The target was a GGDEF domain-containing protein from Campylobacter sputorum.

Target sequence: MRGGGVLSIIILDADNFKCVNDEFGHNVGDNVLIALSNVLKENIRTDDIICRIGGDEFLIICPYTNKSGALKLAKHLLKAINSIKIILGKRNSKKIYWQGSASLGVASSEDNAKSFQDLIKIADIKMYKAKNSGRNCVR

Starting nanobody sequence: QVQLQESGGGLVQAGGSLRLSCKASGIISSNTIMTWYRQAPGKERELVALIAGERSRFTVDSVKGRFTISRDNVQNTVYLEMNNLKPEDTAVYYCNAFAIGTAKFYWGQGTQVTVSS

Computed backbone of the complex, before any changes:
């Protein structure tokens, strides 16, 4: 029987994904999303849940995980994402790659989040700050 | 689009048990995050329990070991099993759905739980 505790979430956005679709087409963009989804699935715990919430946005729900644990997971996920390299196409006979990169925001019920909606809002704000801080980071 | 109907509330003596149900009129999938909230008289609505996917569950400290959330995707229903009820559990209990694909929240109308001393 499960008791109470801390709930944390991670929202992440693939860096520069719109450019991939615009320049190389949606089929190539889908390959990026598949690779990203697979890496996330391989690097979360059994009780964690990954959900795609937008075109290039993912939500990770981390039950019974405090803020420190969720930050550690988010940093681990970013390292795993940084290992992704997807061929996008060719330009002037040279292969062009997407080097895995994402902006992640973390929220925890420890941070005055009283509802799941609050967690989403806080994590989204943090993810946006990561994008504005130069991308490829966790906030 | 998604309509939620809570049931199973009522009057129960302290130490008793109830099972709340939340039936959805739309499709609830493993991609829908279901939550129970409660609101006691004069207090703000507070999170009680969450289920994501088929088995990822969370309950808050105040109900630890006493409440269990579950779902039945065939019946399109989410449950809150409430055991060892205390007077402080008296509240209107609300079901909430977060539809991941549309990022929208849906609320039920609530069901009253009253725990007498």

All structures and outcomes here were predicted by computation, and none was measured experimentally.

## Trial 1: Phe105Met

The binder's Phe105, in CDR3, rested against the target's helical residues Phe116 and Gln117. With Phe105Met swapped in, the nanobody ended up a weaker predicted binder than the starting design. Methionine reached Gln117 but not Phe116, suggesting that an aromatic ring suited this helix better.

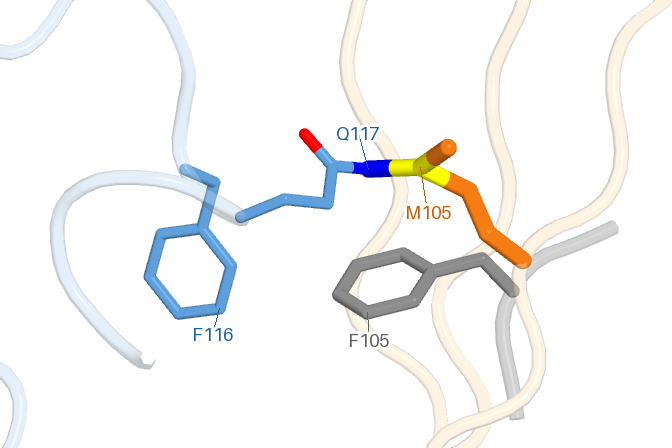
Phe105Met beside target Phe116 and Gln117, with the old side chain gray, the new one orange and target residues blue. The close-ups each come from a single predicted structure, whose polar contacts are dashed; the text follows the consensus of the predictions, so the two can differ.

## Trial 2: Phe58Val

In CDR2, Phe58 lay against target Gly5, Val6, Leu7 and Tyr64. Once Phe58Val was engineered in, the target was predicted to find the binder a far looser partner. No reliable bound arrangement emerged, perhaps because valine was too short to cover this patch.

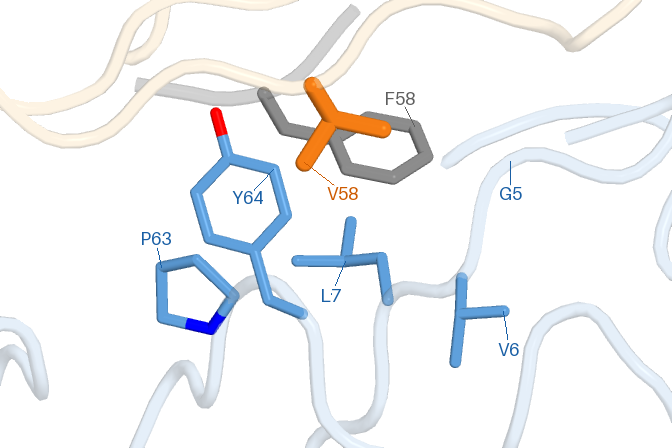
Phe58Val with target Gly5, Val6, Leu7, Pro63 and Tyr64.

## Trial 3: Phe58Tyr

Phe58Tyr added a hydroxyl to the same ring. Computed affinity decreased relative to the starting design. Tyrosine kept the packing and hydrogen-bonded to the backbone of target Gly5, while binder Trp107 met target Gln117. However, binder Thr59 lost a hydrogen bond to target Tyr64, which may have outweighed those gains.

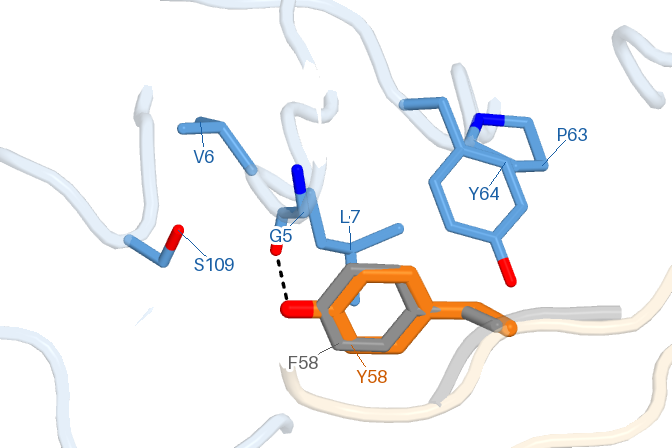
Phe58Tyr with target Gly5, Val6, Leu7 and Tyr64.

## Trial 4: Ile100Pro

Ile100, in CDR3, touched target Cys51 and Ile53. Swapping in Ile100Pro gave a stronger predicted binder, which became the best design so far. Proline kept only the Cys51 contact, so added packing did not explain the gain. Its ring restricts the backbone and may have steadied the loop.

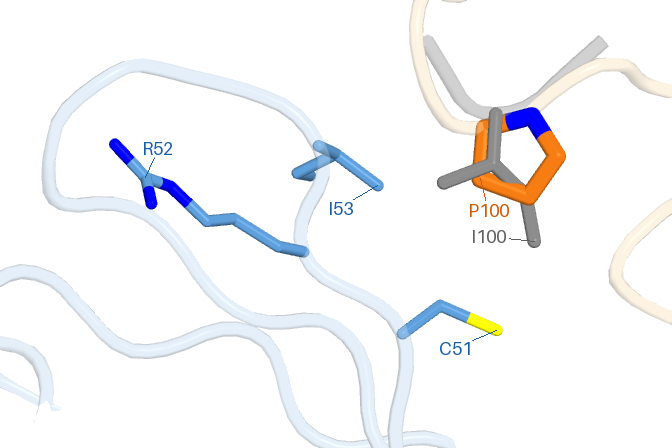
Ile100Pro beside target Cys51, Arg52 and Ile53.

## Trial 5: Pro100Val

Pro100Val replaced that proline, next to target Cys51, with a small branched residue. The target was expected to find this binder a looser partner, so proline stayed. Valine touched Cys51 and regained target Ile53, supporting the idea that loop shape mattered more here than extra contact.

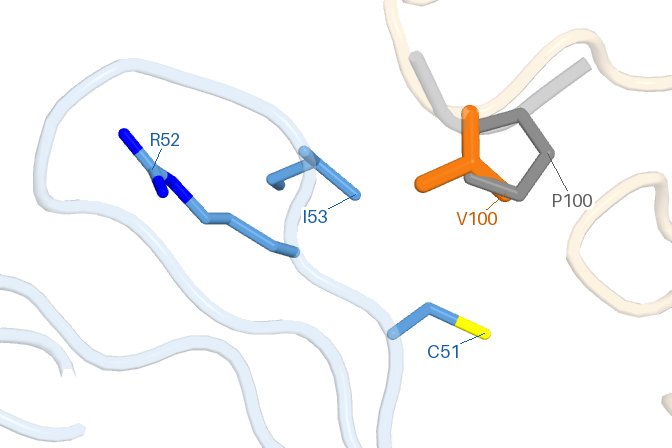
Pro100Val beside target Cys51, Arg52 and Ile53.

## Trial 6: Phe58Met

Phe58Met removed a ring that now touched target Pro63 as well as Gly5, Val6, Leu7 and Tyr64. Modelled affinity fell far below that of the best design so far. Methionine reached the same residues, and other binder side chains gained contacts with target Leu7 and Lys114, but binder Thr59 lost a hydrogen bond to Tyr64. A flexible chain was probably a poor substitute for a flat ring.

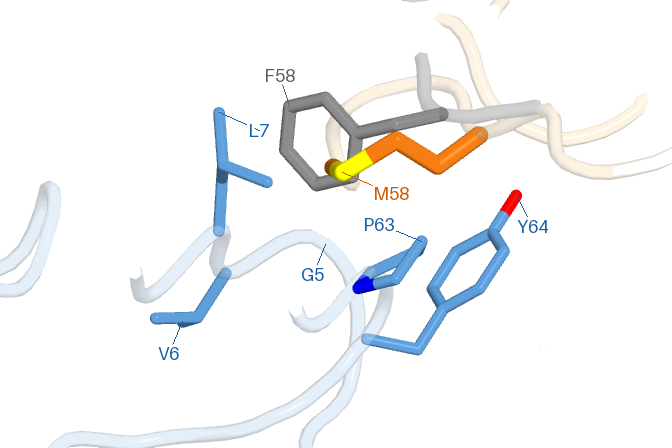
Phe58Met with target Gly5, Val6, Leu7, Pro63 and Tyr64.

## Trial 7: Phe58Trp

Phe58Trp placed a larger ring system on that patch. The nanobody ended up a stronger predicted binder, and the mutation was carried forward with Pro100. Tryptophan preserved the packing and hydrogen-bonded to the backbone of target Gly5 and Val6, while binder Leu47 met target Ser115. The indole likely offered both breadth and a hydrogen-bond donor without disturbing binder Thr59.

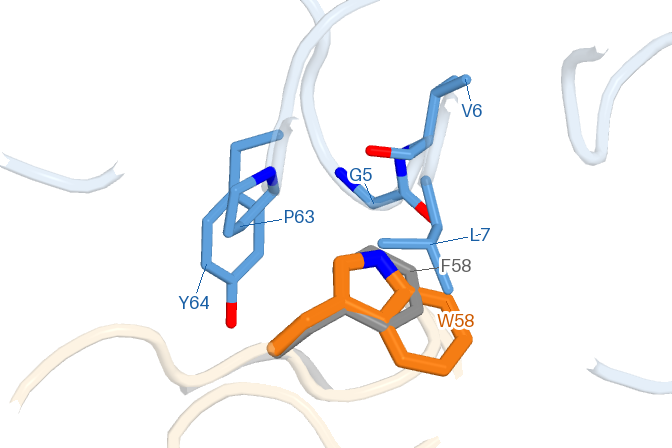
Phe58Trp with target Gly5, Val6, Leu7, Pro63 and Tyr64.

## Trial 8: Ile33Arg

Ile33, in CDR1, sat against target Ile61 and Phe116. With Ile33Arg built in, the binder was predicted to be a much looser partner. It could not be placed on the target with confidence, plausibly because a long, charged side chain was costly to bury among hydrophobic ones.

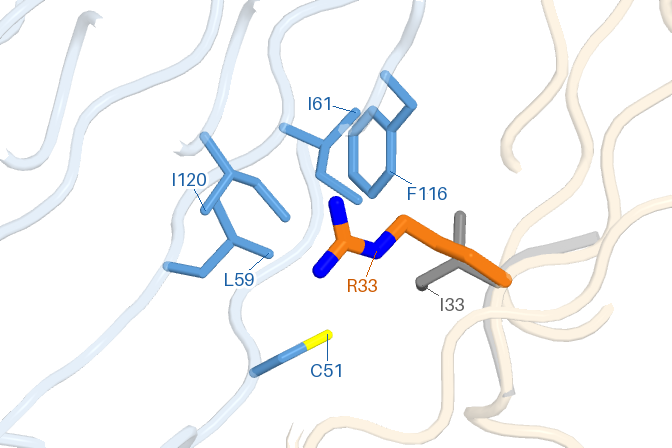
Ile33Arg laid onto the earlier design's pose, with target Cys51, Leu59, Ile61, Phe116 and Ile120.

## Trial 9: Pro100Trp

Pro100Trp put a bulky side chain where proline touched target Cys51. Predicted affinity dropped sharply relative to the best design so far. Although tryptophan reached target Cys51 and Ile53, it presumably gave up proline's backbone restraint and may also have crowded the site.

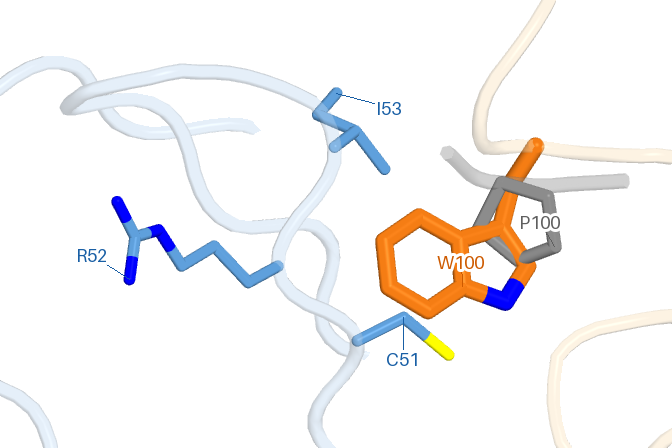
Pro100Trp beside target Cys51, Arg52 and Ile53.

## Trial 10: Thr59Ser

Thr59, in CDR2, hydrogen-bonded to target Tyr64 through both backbone and side chain. Swapping in Thr59Ser left predicted binding about the same, and threonine stayed. Serine made the same bonds, so the methyl group appeared dispensable.

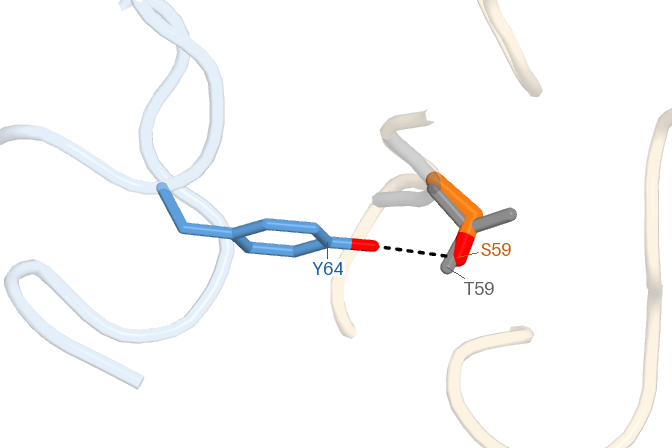
Thr59Ser beside target Tyr64.

## Trial 11: Gly101Trp

Gly101, in CDR3, only grazed target Arg52 and Ile53. With Gly101Trp engineered in, the target was expected to find an essentially unchanged partner, and glycine was retained. Tryptophan leaned on Arg52, but binder Leu47 lost contact with target Ser115, possibly an even trade.

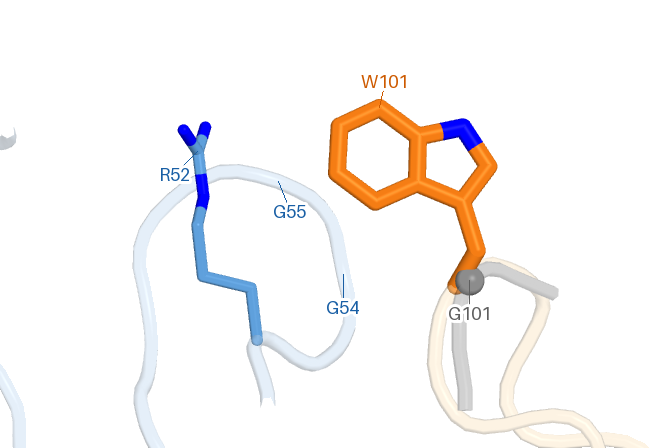
Gly101Trp with target Arg52, Gly54 and Gly55.

## Trial 12: Asn31Leu

Asn31Leu altered a CDR1 residue that just brushed target Cys51. Computed affinity roughly matched the best design so far, and the mutation was set aside. Leucine merely skimmed target Ile49, Ile50 and Cys51, probably burying too little surface to matter.

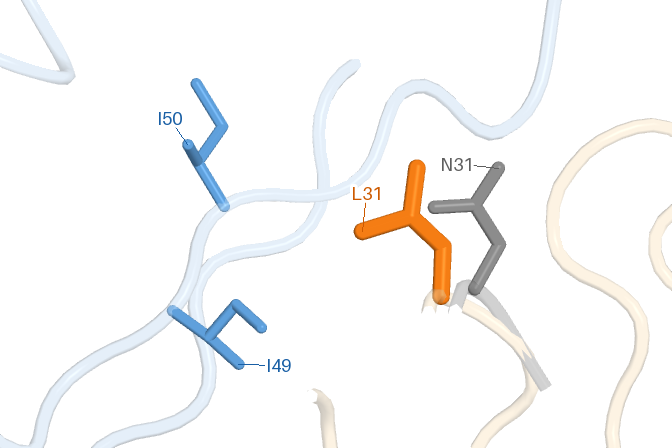
Asn31Leu near target Ile49 and Ile50.

## Trial 13: Phe105Tyr

In the best design so far, Phe105 rested on target Gln117. After the Phe105Tyr swap, the nanobody was predicted to bind much as before, so phenylalanine remained. Tyrosine kept that contact, though binder Phe98 parted from target Ile120. Either ring seemed adequate here.

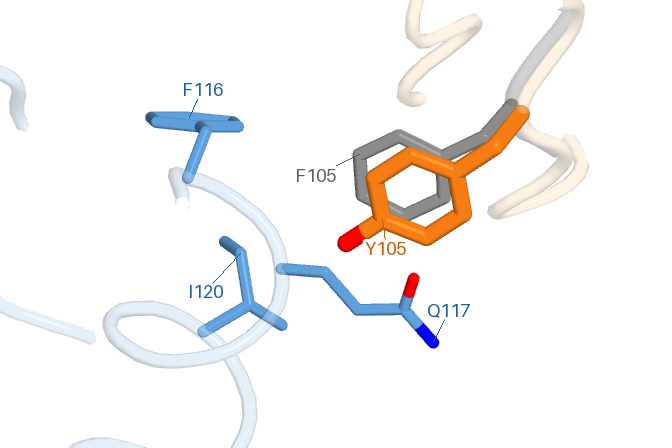
Phe105Tyr with target Phe116, Gln117 and Ile120.

## Trial 14: Gly101Arg

Gly101Arg introduced a positive charge where glycine lightly touched target Arg52 and Ile53. The modelled binder was about as tight a partner as before, and glycine again stayed. Arginine sat near the like-charged Arg52, and binder Trp58 lost its hydrogen bond to target Val6. In possible compensation, binder Phe98 met target Ile53, and binder Pro100 formed a backbone hydrogen bond with target Gly54.

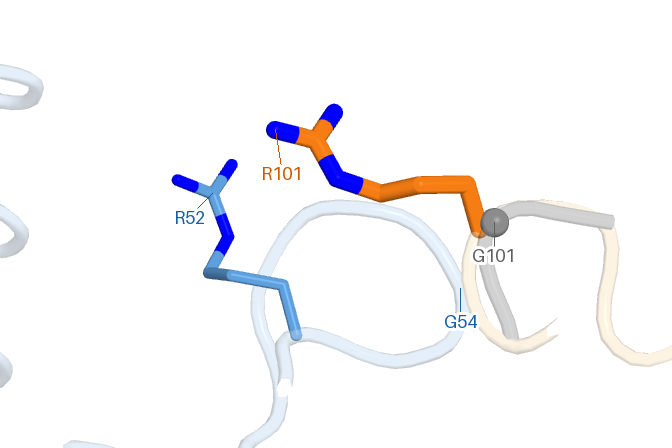
Gly101Arg near target Arg52 and Gly54.

## Trial 15: Leu50Ile

Leu50Ile reshaped a CDR2 side chain that pressed against target Phe116. Predicted affinity decreased greatly relative to the best design so far. Isoleucine kept Phe116 and added target Leu7, while binder Leu47 lost target Ser115. These contacts hardly explained so large a drop, though branching nearer the backbone may have fitted poorly.

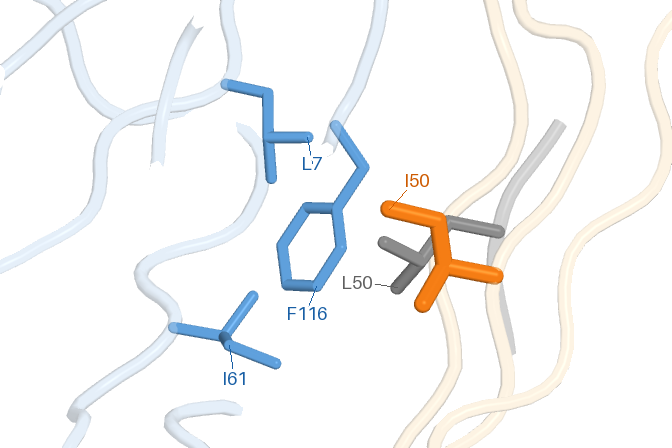
Leu50Ile with target Leu7, Ile61 and Phe116.

## Trial 16: Ser56Thr

Ser56, in CDR2, hydrogen-bonded to the backbone of target Asp47 and touched target Ile49. Swapping in Ser56Thr produced a stronger predicted binder, and the mutation was kept. Threonine preserved both interactions and reached target Pro63. Binder Leu50 also gained target Ile61, although binder Trp58 lost its hydrogen bond to target Val6. The added methyl likely filled space while the hydroxyl kept its role.

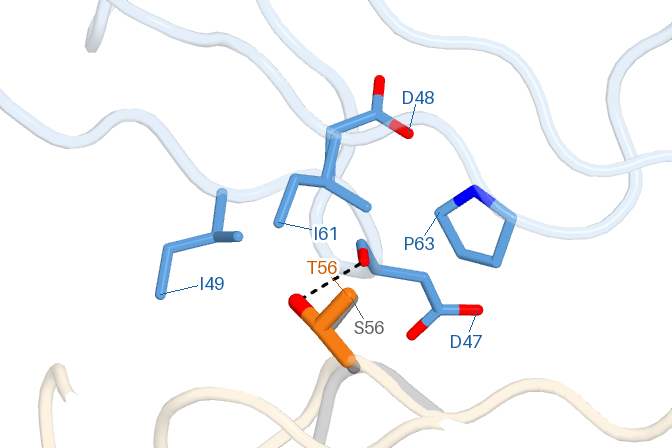
Ser56Thr with target Asp47, Ile49, Ile61 and Pro63.

## The final design

The best design overall combined Ser56Thr, Phe58Trp and Ile100Pro. It was predicted to bind far better than the starting nanobody, with a confidently modelled interface.

Final sequence: QVQLQESGGGLVQAGGSLRLSCKASGIISSNTIMTWYRQAPGKERELVALIAGERTRWTVDSVKGRFTISRDNVQNTVYLEMNNLKPEDTAVYYCNAFAPGTAKFYWGQGTQVTVSS

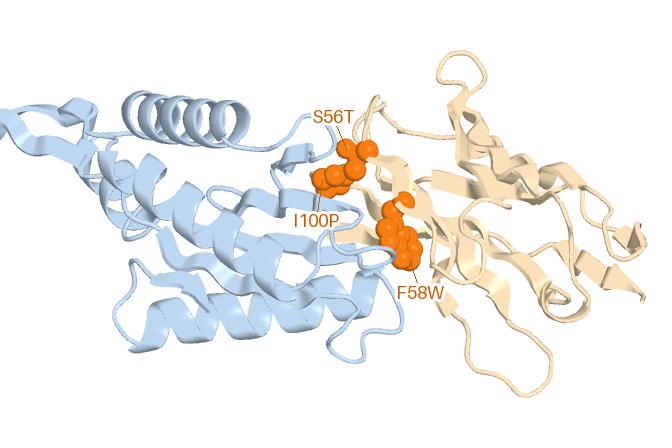
The final complex, with the target pale blue, the binder pale orange and the mutated side chains as orange spheres.

## What the target wanted

The predictions favored a broad aromatic side chain at binder position 58, best of all tryptophan, covering target Gly5, Val6, Leu7, Pro63 and Tyr64. Nearby they favored small hydroxyl-bearing residues: threonine at 56, facing target Asp47 and Ile49, and threonine or serine at 59, facing Tyr64. Around target Phe116 and Gln117, the modelled interface rested on binder Ile33, Tyr37, Leu50, Phe98 and an aromatic ring at 105. At binder position 100, beside target Cys51, proline was preferred to residues that touched more of the target.

The mutations tried at binder positions 31 and 101 made little predicted difference. The predictions favored avoiding arginine at 33, isoleucine at 50, valine, methionine or tyrosine at 58, tryptophan or branched side chains at 100, and methionine at 105.